Tuning a nanobody against BolA

The starting design is a nanobody modelled against the BolA protein from Pasteurellaceae. Its CDR3 loop lies along a strand of the target, while CDR1, CDR2 and part of the framework cover a helix near the target's C-terminus.

Target sequence: MEPKQIEEILVAALDADEIHVQGEGSHFGVIVVSDSIAALSPVKRQQVVYAPLTERDLFATGAIHALTIKVFSKEKWKNERLLNMVG

Starting nanobody: QVQLVESGGGLVQAGGSLRLSCAASGRTSGIIMMGWFRQAPGKEREFVAAIYWSDGSTYYADSVKGRFTISRDNAKNTVYLQMNSLKPEDTAVYYCAAEVARSRRKPASSDVYWGQGTQVTVSS

Residues are numbered sequentially along each chain, with no antibody numbering scheme. On the helix, the nanobody's M33, F37, F47, A50 and V112 rest against a greasy patch formed by the target's L82, M85 and neighboring V86. Its Y52 and Y59 lean on the target's K78, and its D55 and E99 form salt bridges with K78 and R81, respectively. In CDR3, P107 nestles among the target's V11 and A16 through I19, A108 and S109 hydrogen bond to the strand's backbone, and R102 and K106 pair with the target's E7 and D17.

Every structure here is a prediction, and every verdict on binding comes from scoring those predicted interfaces, with nothing measured. Each mutant is built on the best design so far, the working design, and compared with it. All swaps are in the nanobody.

The first mutant, Y59I+S110T, is predicted to boost binding. In CDR2, isoleucine keeps the tyrosine's contacts with the target's K78 and L82 and adds N79. In CDR3, serine only grazed the target's H20, whereas threonine, with its extra methyl group, packs against it. The nanobody's S57 also gains a hydrogen bond to K78, though its A50 slips off L82. Either swap could be responsible, and both enter the working design.

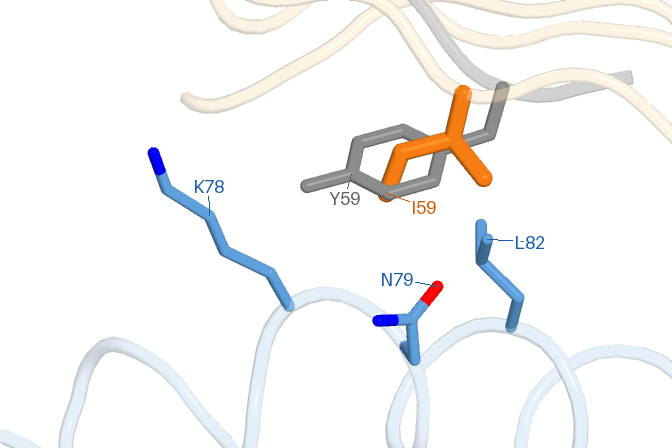
Y59I beside the target's K78, N79 and L82, with the old side chain gray, the new one orange and target residues blue. These views use one predicted model apiece and draw its polar contacts as dashes; the discussion ignores those that don't recur across predictions.

I32L+A108V+T110S is expected to be a much weaker binder. The model cannot place it on the target with confidence, so there are only the old contacts to go on. I32 hardly reached the target, A108 made backbone hydrogen bonds with the target's D17 and I19, and T110 packed on H20. Serine gives up the methyl just gained, and valine may crowd the backbone pairing, but the causes cannot be separated.

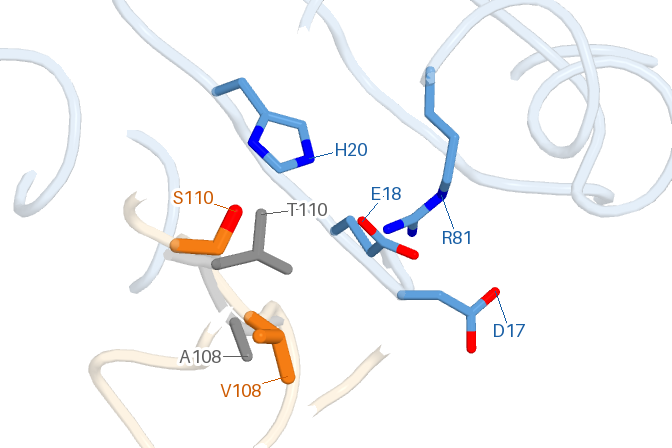
A108V and T110S with the target's D17, E18, H20 and R81.

Y52P+R102Y is predicted to be very harmful, and it too has no reliable pose. Y52 both packed against and hydrogen bonded to the target's K78 and R81, a reach that proline lacks. Tyrosine at 102 cannot replace arginine's salt bridge to the target's E7. The mutant probably loosens its hold at two separate places.

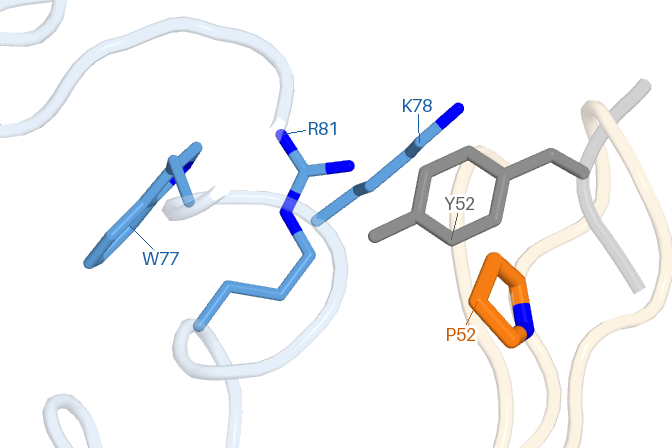
Y52P with the target's W77, K78 and R81.

M33F+Y52F is superior by the score. Methionine at 33 in CDR1 touched only the target's M85, while phenylalanine spans R81, L82 and M85. At 52, the ring still lies on K78 and R81 although its hydrogen bonds are gone, which suggests that packing against these long side chains matters more than the hydroxyl. The nanobody's framework E44 and R45 now reach the target's terminal G87 and A50 returns to L82, while E99 loses its packing on R81. Both swaps are carried forward.

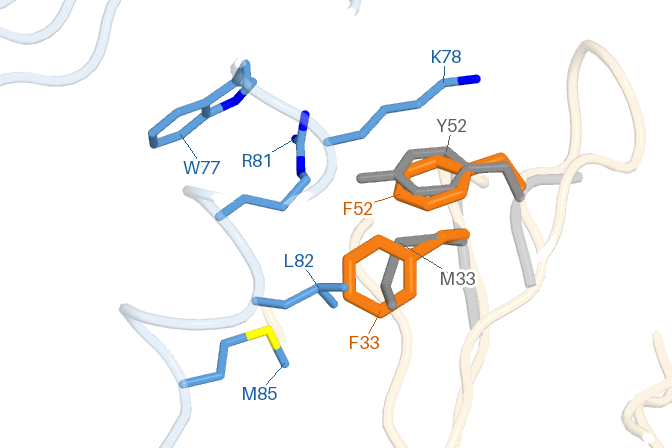
Y52F and M33F with the target's W77, K78, R81, L82 and M85.

With D55G+I59Y, predicted binding is sharply diminished. The restored tyrosine still covers the target's K78 and L82 and even finds a hydrogen bond to E75. Glycine at 55, however, gives up the salt bridge to K78 and makes no lasting contact. Losing that charge pair is a plausible cause, though the tyrosine may share the blame.

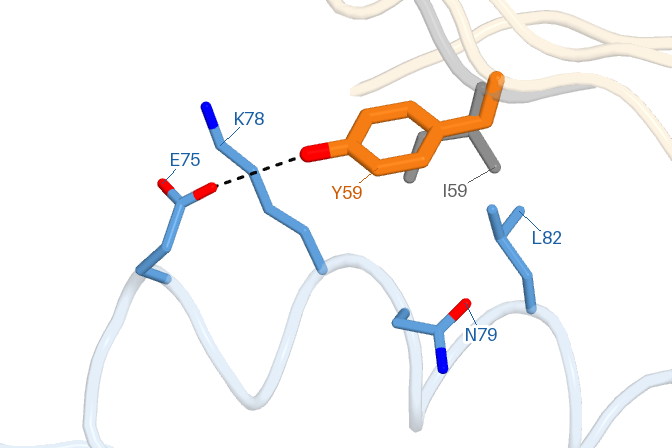
I59Y with the target's E75, K78, N79 and L82.

F52H+I59F is far inferior by the score. Histidine hydrogen bonds to the backbone of the target's K78 and still packs on that residue, but no longer covers R81. Phenylalanine at 59 touches K78, N79 and L82, yet the nanobody loses the S57 bond to K78 and its contacts with G87. A smaller, more polar ring at 52 and a bulkier group at 59 may together seat it less well on the helix.

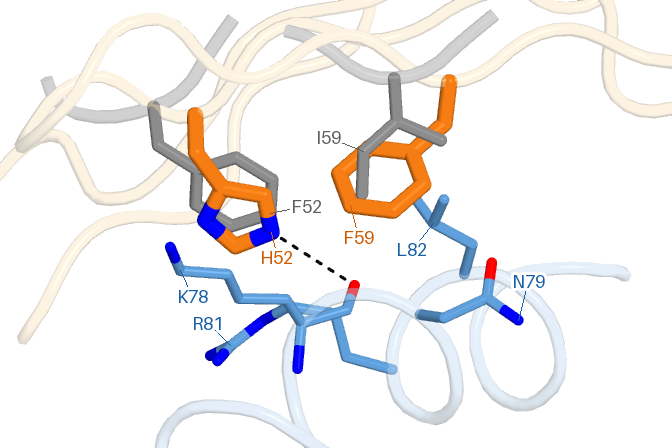
I59F and F52H with the target's K78, N79, R81 and L82.

F52S+I59R+P107E is predicted to be strongly deleterious and yields no trustworthy complex. Serine removes the ring that lay on the target's K78 and R81, and arginine brings a positive charge close to K78. Glutamate replaces a proline that sat against the target's V11, A16 and I19, right beside the acidic D17 and E18. Any of these could be enough.

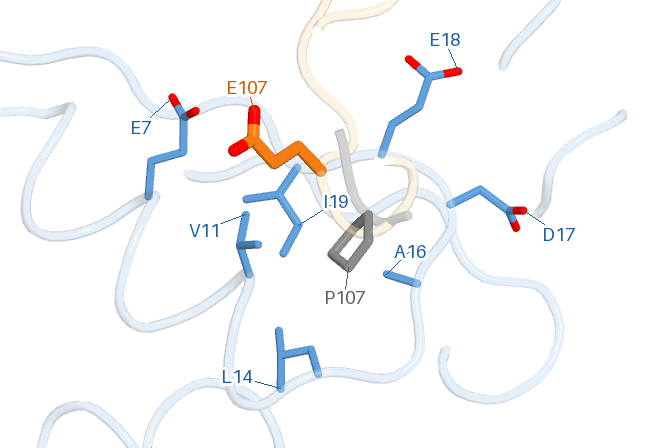
P107E, laid onto the earlier design's pose, with the target's E7, V11, L14 and A16 through I19.

The prediction for S57W+A108V+S109Y is much weaker binding, with no dependable pose. All three old residues were small and made hydrogen bonds: S57 to the target's K78, A108 to the backbone of D17 and I19, and S109 to the backbone of I19. The two large rings may simply not fit where serines did, and valine's part remains unclear.

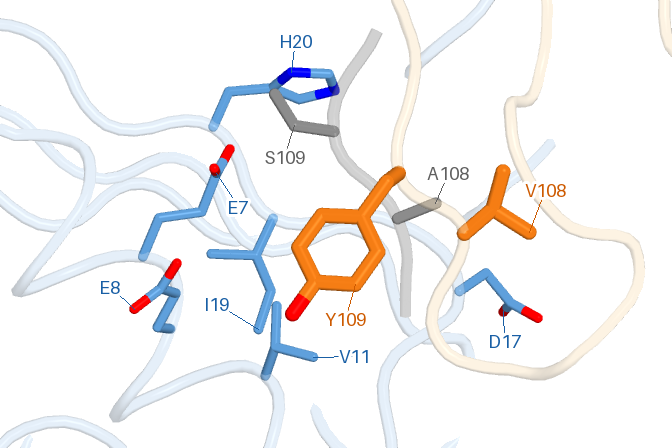
A108V and S109Y with the target's E7, E8, V11, D17, I19 and H20.

I32L+R102K+A108D is also predicted to do great harm, leaving the docking uncertain. In the working design, I32 now packs on the target's R81, and leucine changes that shape. Lysine keeps the charge at 102 but has less reach toward the target's E7. Aspartate at 108 would sit beside the target's D17 and E18, where repulsion is a reasonable suspicion.

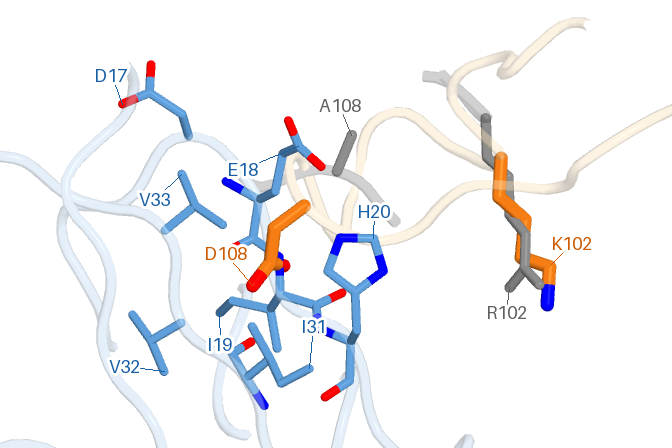
A108D and R102K, laid onto the earlier design's pose, with the target's D17 through H20 and I31 through V33.

I59L+V112T is expected to be a weaker binder, though the drop is not as steep. Leucine keeps the contacts with the target's K78 and L82 and adds N79. Threonine is about the size of valine but trades a methyl for a hydroxyl, and it all but lets go of the target's M85. That thinner cover on the greasy patch is the more visible explanation, although neither swap is tested alone.

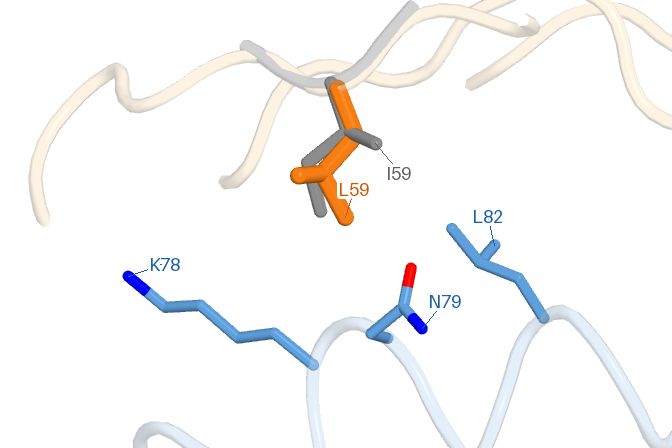
I59L with the target's K78, N79 and L82.

F33Y+F52M+P107S is predicted to diminish binding severely, and the model settles on no clear pose. Tyrosine adds a hydroxyl to the ring that covered the target's R81, L82 and M85. Methionine replaces the flat ring on K78 and R81 with a flexible chain. Serine lacks both the rigidity and the nonpolar surface that proline brought to the target's V11 and I19, so packing likely suffers in several places.

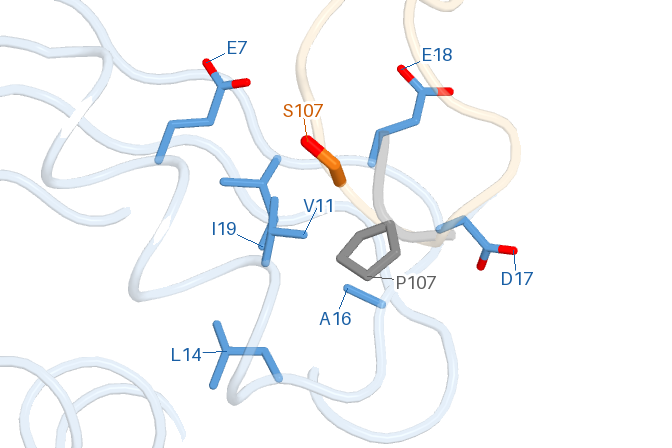
P107S, laid onto the earlier design's pose, with the target's E7, V11, L14 and A16 through I19.

By the score, A108P+T110S is far inferior. Proline has no backbone NH to donate, and the hydrogen bonds from position 108 to the target's D17 and I19 disappear. The proline packs on H20 instead, while S110 loses steady contact. Farther away, the nanobody's F52 shifts from R81 to L82 and the G87 contacts are lost. This looks like a binder displaced by the loss of its strand pairing.

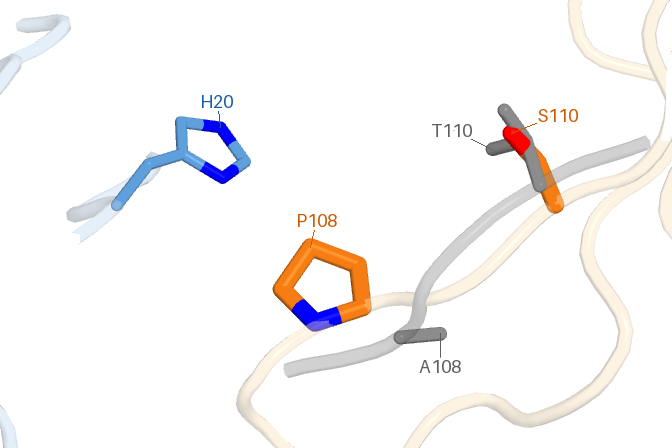
A108P and T110S near the target's H20, with the old binder laid onto the new pose.

F52M+R102V is predicted to be highly deleterious, with no convincing placement on the target. Methionine again takes away the ring against the target's K78 and R81, and short, uncharged valine cannot form the salt bridge to E7. How the loss divides between them is unknown.

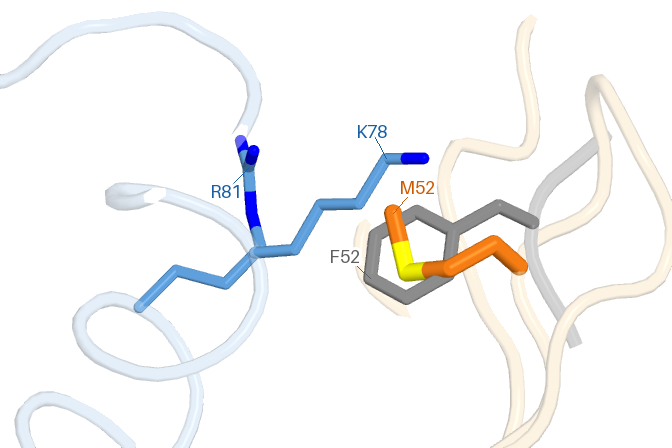
F52M with the target's K78 and R81.

I59T+S109H is expected to bind far more weakly, and its pose is unresolved. Threonine offers less nonpolar surface to the target's K78 and L82 than isoleucine did. Histidine puts a ring where a small serine hydrogen bonded to the backbone of the target's I19, and may crowd the strand.

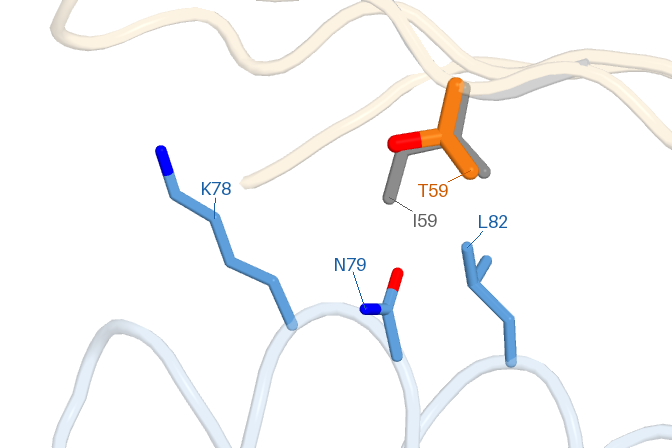
I59T with the target's K78, N79 and L82.

F52L+S109D is predicted to be very harmful, again without a reliable complex. Leucine is hydrophobic but lacks the flat face that phenylalanine laid on the target's K78 and R81. Aspartate trades the serine hydroxyl that bonded to I19 for a negative charge near the target's E7, which probably repels it.

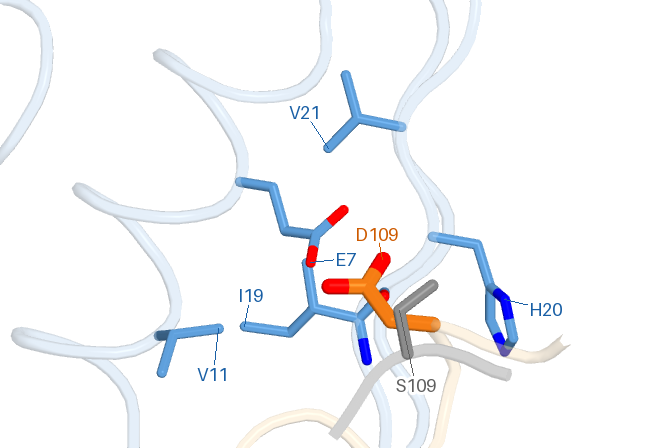
S109D, laid onto the earlier design's pose, with the target's E7, V11, I19, H20 and V21.

S54D+A108L+S109T is predicted to be beneficial. Leucine at 108 keeps both backbone bonds to the target's D17 and I19 and adds packing on E18. Size alone therefore cannot explain the earlier valine mutants, where branching close to the backbone or the accompanying swaps may be at fault. T109 gives up the bond to I19 and packs on the target's E7, and the nanobody's T110 gains a hydrogen bond to H20. Some packing on D17 and a backbone bond to G87 are lost. Position 54 makes no steady contact before or after, so the contacts do not reveal its role. All three swaps are kept.

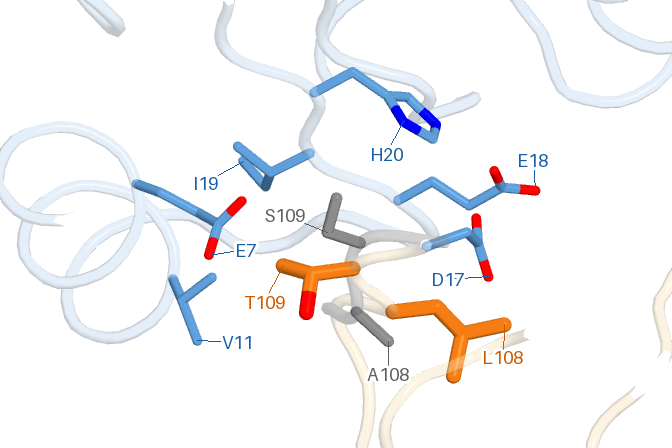
A108L and S109T with the target's E7, V11 and D17 through H20.

That makes the best design overall M33F+Y52F+S54D+Y59I+A108L+S109T+S110T. It is expected to be a much stronger binder than the start, and its interface is predicted with confidence.

Final nanobody: QVQLVESGGGLVQAGGSLRLSCAASGRTSGIIFMGWFRQAPGKEREFVAAIFWDDGSTIYADSVKGRFTISRDNAKNTVYLQMNSLKPEDTAVYYCAAEVARSRRKPLTTDVYWGQGTQVTVSS

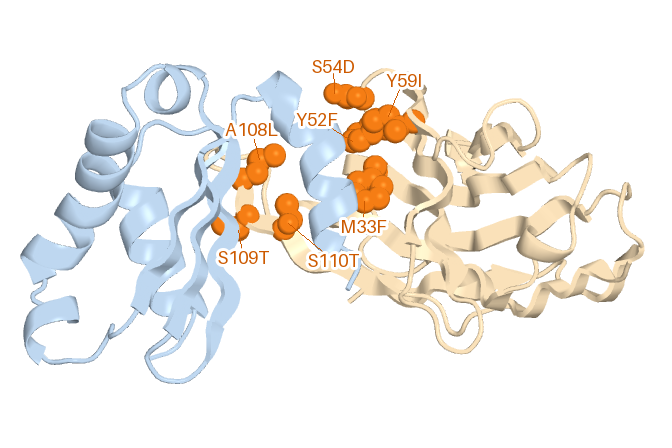
The final complex, with the target pale blue, the nanobody pale orange and the side chains that differ from the start shown as orange spheres.

Since every mutant combines swaps, the preferences at single positions are inferences. On the target's helix, the predictions favor nonpolar cover for L82, M85 and the long side chains of K78 and R81. The nanobody supplies it with phenylalanines at 33 and 52, isoleucine at 59 and valine at 112, backed by framework F37 and F47. Its acidic D55 and E99 pair with the charged tips of K78 and R81.

Along the target's strand, the predictions favor proline at the nanobody's 107, a residue at 108 such as leucine that preserves the backbone bonds to D17 and I19, and compact threonines at 109 and 110 against E7 and H20. The positive R102 and K106 complement the target's E7 and D17. The predictions argue against proline at 108, rings at 109, acidic side chains at 107 through 109, replacing the benzene ring at 52, and giving up the salt bridges made by D55 and R102.